# Nanobody variants against a Bacteroidales nucleotidyltransferase domain

The nanobody covers a helical face of a nucleotidyltransferase domain from Bacteroidales, along with a neighbouring strand. On this surface, acidic side chains lie among exposed aromatic and aliphatic ones. All structures and binding outcomes described here come from computation, and none is an experimental measurement.

Target sequence: MNRKELVKRLKYMIKSVAPNSQTILYGSEARGEAKQNSDIDILILVDKDTVSPMEEDVITAPIYDLEIETGTIISPIVMTRKAWEAAKRKTVFYYNVMKDGVLL

Starting nanobody: DVQLVESGGGLVQAGGSLRLSCAASGFTPRTIVSYWGRQAPGKGREWVSGITERRGYTAYASSVKGRFTISRDNAKNTLYLQMNNLKPEDTALYYCARKVRDGGEFTVYWGQGTQVTVSS

Structure prediction before any mutation:
């Protein structure tokens, strides 16, 4: 399975487990600079006030299963939309994601 | 931080078996996924097998499926690779890796590797 196909599977799988979420691809994959061993970096924004560790695990467990199925490291970050918007103009991470991120 | 040390490599005849171990030591943040990879002489790294911590899902490269079994012993903080029906093509430096999460950040730790040589 090539990396473009993997990103497509991630999109559909995340929509299945978290249908009201928004997923942003960032980092080298989003910039078209990814190499064979590069991580796939994704940010998953959920429309909730808080996300417990258990709720995060429900979203990310199938992502990690896909990671080992394909042999490609996938680095998901789950945040609430509220927390993400609160980081606006305050962190290098927010700036970098907004600069080169691709909405999936 | 985490230190990973592989052992159990060696010279074995084709058709034989070996069991590799990967012992973790030091402070160990929450493990997400554990892997085995290998690198044959003159070739790039090849992913071999992985196991997820939460659901225990296992996966294997097609070249080793049915012959290799990944497992873990959390009490000993040790990852294993049982390798059966070994072939000369399995000759490689075998290394383990752990993806961990600490404070919302991911780190991948790599071992130094243990040599497996399969003679015909």
């Amino acid at each position: 399975m090539n990396r473009k196909e993997l990103v497509k599977r991630l999109k559909y799988m995340i929509k299945s487990v978290a249908p009201n979420s928004q997923t942003i691809l960032y980092g080298s994959e989003a910039r078209g600079e990814a190499k064979q061993n590069s991580d796939i970096d994704i940010l998953i924004l959920v429309d909730k006030d808080t996300v417990s560790p258990m709720e995060e695990d429900v979203i990310t467990a199938p992502i990690y299963d896909l990671e080992i199925e394909t042999g490609t490291i996938i680095s998901p970050i789950v945040m609430t939309r509220k927390a993400w918007e609160a980081a606006k103009r305050k962190t290098v991470f927010y700036y970098n994601v907004m600069k080169d991120g691709v909405l999936l | 931080d985490v230190q990973l040390v592989e052992s159990g490599g060696g010279l074995v005849q084709a058709g034989g078996s070996l069991r590799l171990s990967c012992a973790a030591s030091g402070f160990t943040p929450r493990t997400i996924v554990s892997y085995w990879g290998r690198q044959a002489p003159g070739k790039g790294r090849e992913w071999v097998s992985g196991i997820t911590e939460r659901r225990g899902y296992t996966a294997y490269a097609s070249s080793v499926k049915g012959r290799f079994t990944i497992s873990r012993d959390n009490a000993k903080n040790t990852l294993y690779l049982q390798m059966n029906n070994l072939k000369p093509e399995d000759t490689a430096l075998y290394y383990c890796a752990r993806k961990v999460r600490d404070g919302g950040e991911f780190t991948v730790y790599w071992g130094q590797g243990t040599q497996v040589t399969v003679s015909s």

Residues are numbered sequentially along each chain, not by an antibody scheme. Every swap is in the binder, and each trial is compared with the parent sequence, meaning the best design up to that point.

## The acidic helix and its nonpolar patch

Trial 1 makes the swap R101N in CDR3, and predicted binding is reduced. In the parent sequence, R101 forms a salt bridge with target E56, which the shorter, neutral asparagine cannot reproduce. The variant cannot be placed on the target with confidence, so the missing charge is only a possible cause.

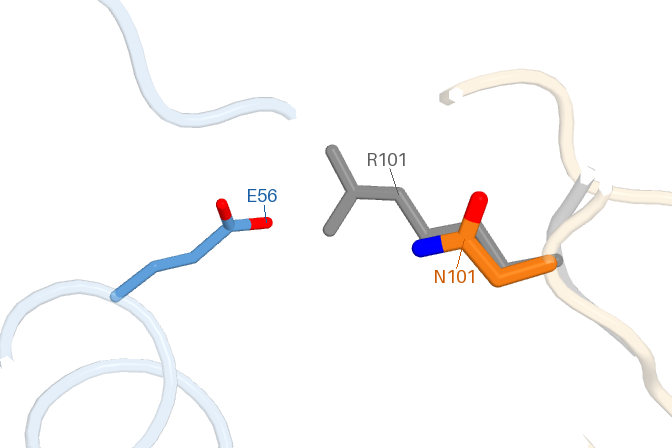
R101N is shown near target E56, with the old side chain in gray, the new one in orange and the target in blue. These views use one predicted model apiece and draw its polar contacts as dashes; the description keeps to bonds found in a majority of the models.

In trial 2, V33I in CDR1 is predicted to boost binding. Valine rests against target Y64, while isoleucine, one carbon larger, also reaches target E67 and I68. The wider packing seems to outweigh losses elsewhere: the hydrogen bonds from binder Y35 to target E67 and from binder K99 to the target I74 backbone, and the contact of binder W47 with target I68. V33I joins the parent sequence.

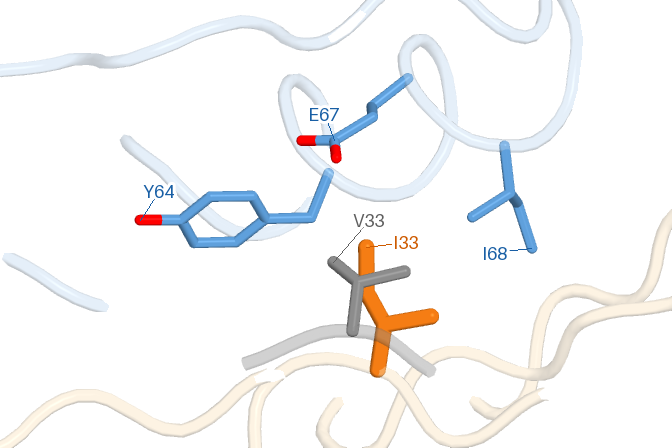
V33I is shown with target Y64, E67 and I68.

T52Y in CDR2, trial 3, is predicted to diminish binding sharply. Threonine fits against target Y64, D65 and I68 and hydrogen-bonds to D65. Tyrosine instead meets target D57 and Y64, and the nanobody shifts, probably to accommodate the ring. Binder Y35 and W47 gain contacts, but binder R30 loses its salt bridge to target D57, and binder R54 stops packing against target D57 and A61.

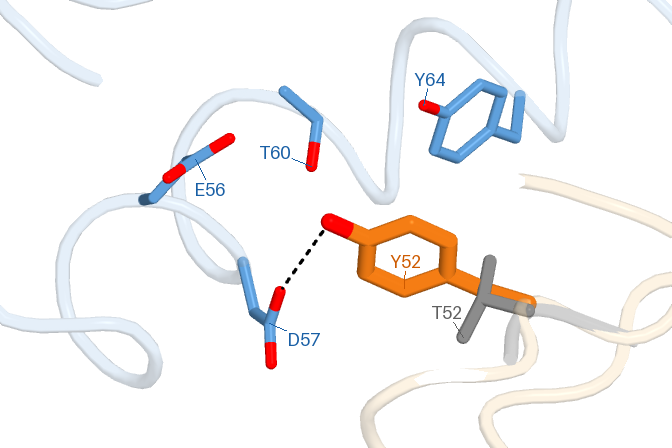
T52Y is shown with target E56, D57, T60 and Y64, with the old binder laid onto the new pose.

Trial 4 tests I33T, which reduces predicted binding. Threonine keeps the contact with target I68 and hydrogen-bonds to target E67, but gives up isoleucine's packing against Y64 and E67. Binder K99 regains its bond to the target I74 backbone and binder F106 meets target P76, yet these gains apparently do not repay the lost nonpolar surface.

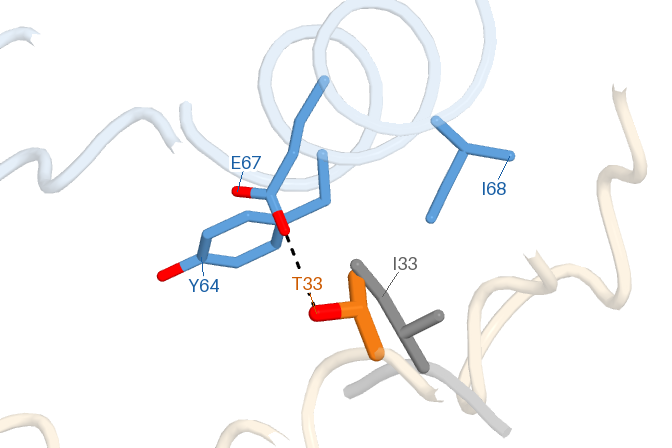
I33T appears beside target Y64, E67 and I68.

With I33F in trial 5, predicted binding is essentially unchanged. Phenylalanine lies against target E67 and I68, though no longer against Y64. This suggests that the position accepts more than one shape of large hydrophobic side chain. The parent sequence keeps I33.

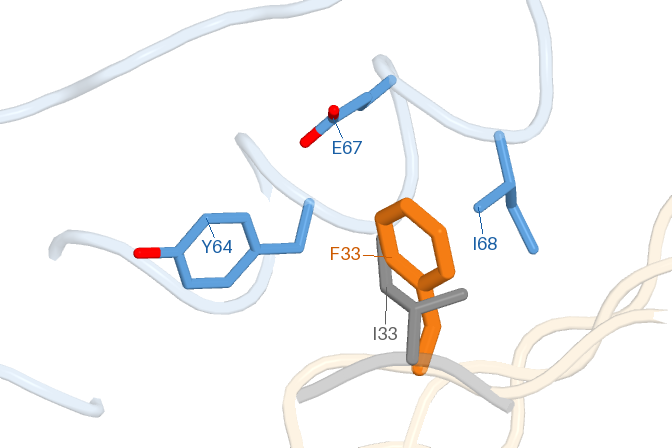
I33F is drawn with target Y64, E67 and I68.

Trial 6, T52L, leaves predicted binding greatly reduced, and no reliable pose emerges. Leucine is bulkier than threonine and lacks the hydroxyl that bonds to target D65. Together with the tyrosine result, this points to a tight site, although the effects of size and hydrogen bonding cannot be separated.

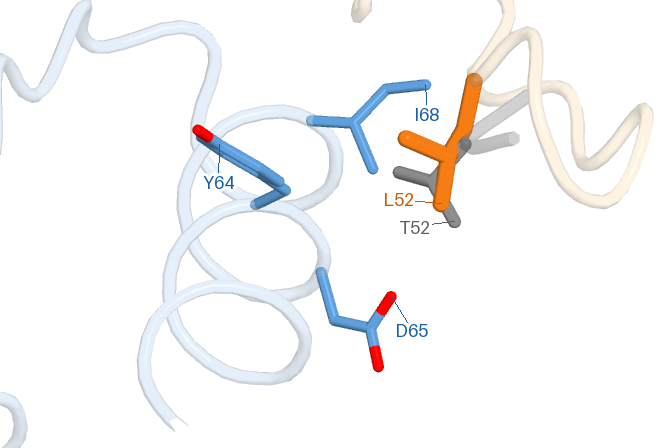
T52L is shown with target Y64, D65 and I68.

In trial 7, I33N is predicted to diminish binding severely. Like threonine, asparagine hydrogen-bonds to target E67 and touches I68 while losing the rest of isoleucine's packing. New contacts from binder Y35 to target I68 and from binder K99 to target E67 do not rescue it. Both polar swaps at position 33 fall behind the parent sequence, so nonpolar coverage seems more valuable here than a hydrogen bond.

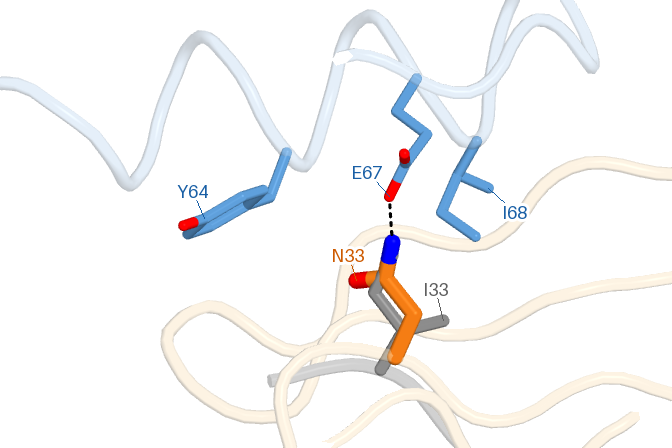
I33N appears with target Y64, E67 and I68.

Trial 8 pairs G50Y with A59I in CDR2, and predicted binding is much reduced. In the parent sequence, A59 sits against target I68 and G50 only grazes it. The variant's placement is uncertain. Crowding near I68 is plausible because both swaps add bulk, but neither is tested alone.

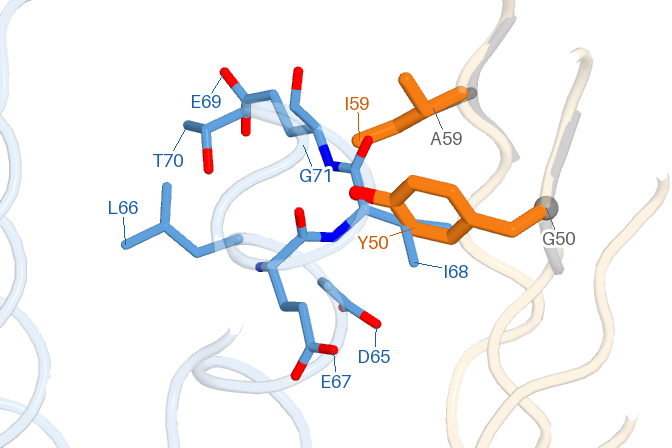
G50Y and A59I are shown along target D65 to G71, with the variant laid onto the earlier design's pose.

## The helix flanks and the neighbouring strand

Trial 9 combines P29G in CDR1 with K99R in CDR3, and predicted binding is improved. Lysine forms a salt bridge with target E67. Arginine keeps that bridge, packs against E67, and hydrogen-bonds to target S75 and the backbone of target I74, as its broad guanidinium group can serve several partners at once.

Position 29 has no lasting target contact before or after, though glycine could alter the loop's flexibility. The contacts point toward R99, but the gain can only be assigned to the pair. Both swaps are carried forward.

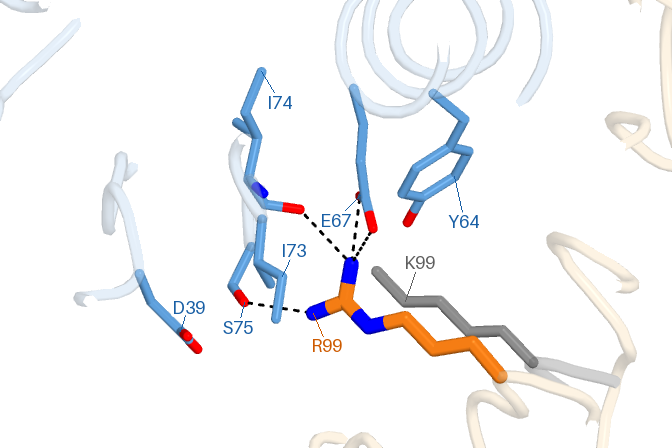
K99R is shown with target D39, Y64, E67, I73, I74 and S75.

Together, I51Q in CDR2 and R101L are predicted to diminish binding in trial 10. Position 51 hardly reaches target I68 with either side chain. Leucine at 101 loses the salt bridge to target E56 and only brushes target Y64. That loss may contribute, but glutamine at 51 could also disturb the nanobody's own packing.

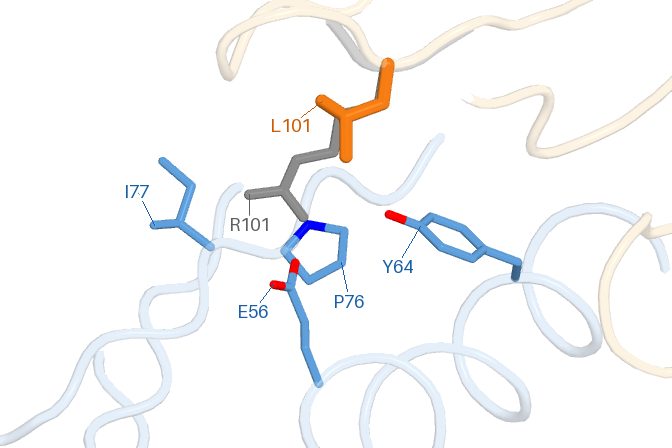
R101L is drawn with target E56, Y64, P76 and I77.

Y57R in CDR2, trial 11, leaves predicted binding about level. Both side chains lie across target D65 and I68, and arginine exchanges packing against target E69 for a salt bridge with it. The trade appears even, perhaps because water competes for the charged groups. Y57 stays in the parent sequence.

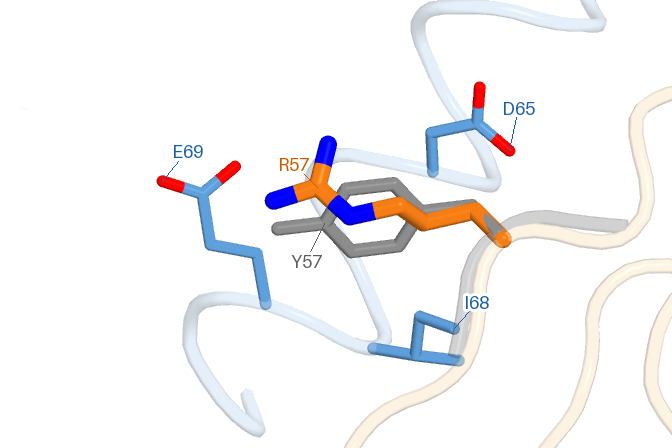
Y57R is shown beside target D65, I68 and E69.

Trial 12 introduces T52H and Y57H, and predicted binding is sharply reduced. In the parent sequence, these positions together cover target Y64, D65, I68 and E69, but the variant has no dependable pose for comparison. A ring in place of T52 fits the earlier pattern of poorly tolerated bulk, although Y57H may share the responsibility.

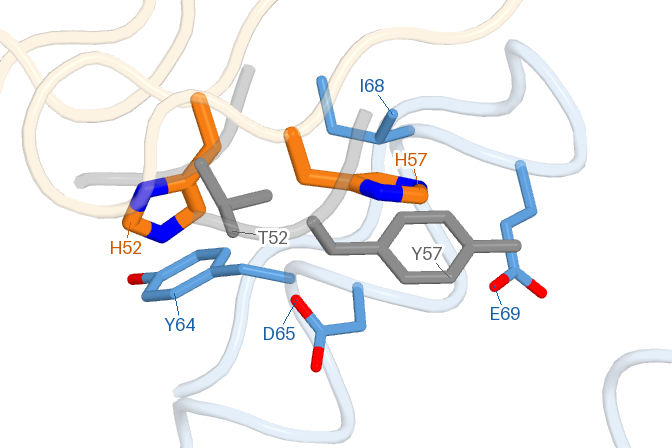
T52H and Y57H appear with target Y64, D65, I68 and E69.

In trial 13, F106I in CDR3 is predicted to diminish binding greatly. The phenylalanine ring spans target Y64 on the helix and S75 on the strand, whereas isoleucine makes only glancing contact with target Y64 and P76. Hydrophobicity alone seems insufficient here, and the ring's reach and flat face probably matter.

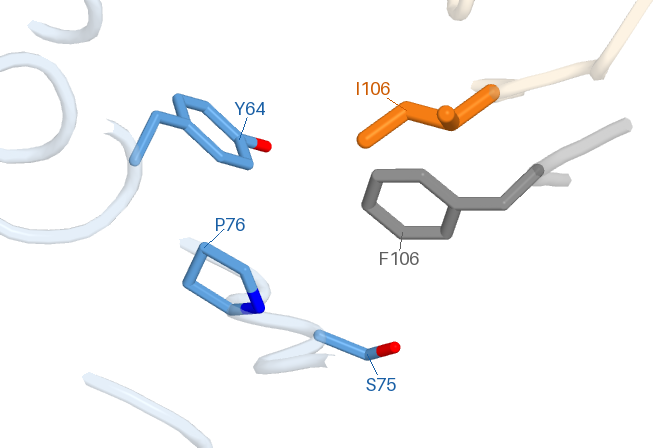
F106I is shown with target Y64, S75 and P76.

Trial 14 makes the CDR2 swap R55S, which reduces predicted binding. Arginine lies along target A61 and P62 and forms a salt bridge with target D65. Serine still hydrogen-bonds to D65, but it offers neither the charge nor the packing, which likely explains the drop.

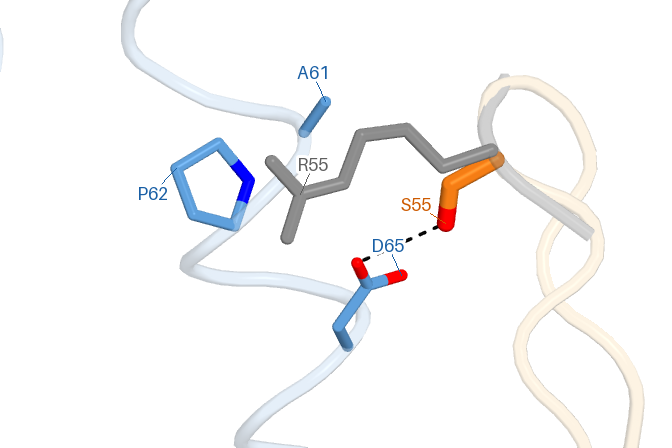
R55S is drawn with target A61, P62 and D65.

G104F in CDR3, trial 15, is predicted to boost binding. Glycine has no consistent contact with the target, while phenylalanine settles against target I77 and F93. Binder F106 also gains contact with I77, and binder R99 adds a salt bridge to target D39. Covering more hydrophobic surface is the likely benefit, and G104F enters the parent sequence.

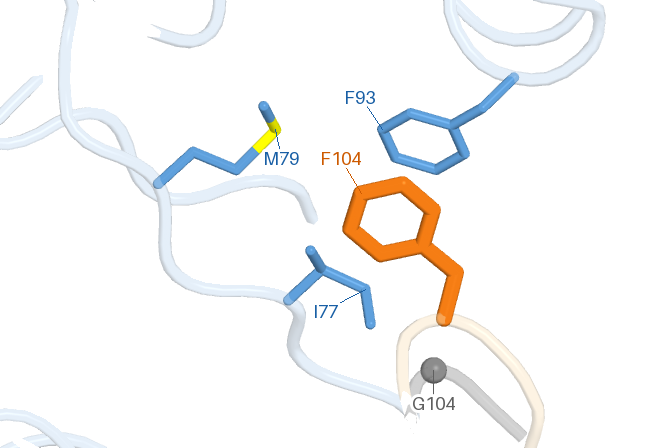
G104F is shown with target I77, M79 and F93.

Trial 16 combines R54Y in CDR2 with R101I, and predicted binding is little changed. Tyrosine preserves the packing against target D57 and A61 but loses the salt bridge to D57. Isoleucine gives up the bridge to target E56 and scarcely reaches target P76 and I77. The contacts do not explain why these losses are tolerated. One swap may offset the other, or the E56 bridge may matter less once F104 is present. Neither swap is kept.

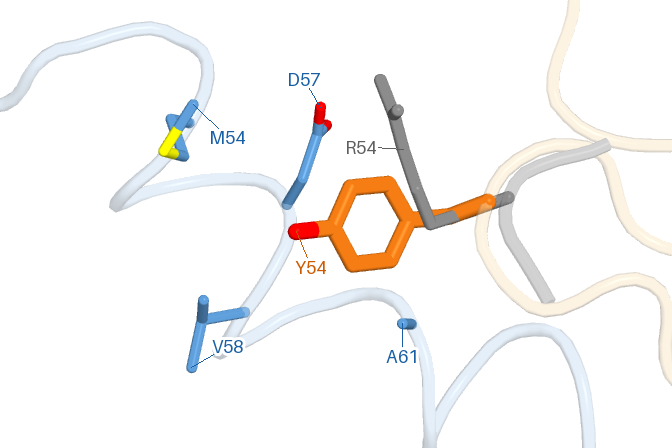
R54Y appears with target M54, D57, V58 and A61.

## The interface as a whole

The best design comes from trial 15 and carries P29G, V33I, K99R and G104F. Its predicted binding is greatly improved over the start, and its interface is modelled with confidence.

Final nanobody: DVQLVESGGGLVQAGGSLRLSCAASGFTGRTIISYWGRQAPGKGREWVSGITERRGYTAYASSVKGRFTISRDNAKNTLYLQMNNLKPEDTALYYCARRVRDGFEFTVYWGQGTQVTVSS

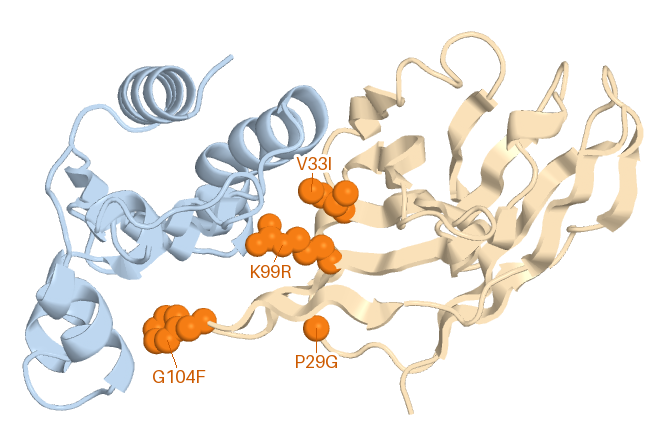
The final complex is shown with the target in pale blue, the binder in pale orange and the side chains that differ from the start as orange spheres.

The predictions favor a binder that covers target Y64 and I68 and continues along the strand toward target I77 and the nearby F93. This calls for a sizeable hydrophobic side chain at binder position 33, either isoleucine or phenylalanine, and for phenylalanine at 104 and 106. At binder position 52, the preferred residue is the small threonine, which packs closely and hydrogen-bonds to target D65.

Around this core, the predictions favor long, positive side chains facing the target's acids. The clearest case is binder R55 with target D65. Binder R99 with target E67 and D39 fits the pattern, though it is tested only alongside P29G. The evidence for arginine at binder position 101 is mixed, the charge at 54 may be dispensable, and position 57 takes tyrosine or arginine about equally.

The binder changes to avoid, according to the predictions, are polar residues at 33, larger residues at 52, added bulk at 50 and 59 together, a short neutral side chain at 55, and loss of the ring at 106.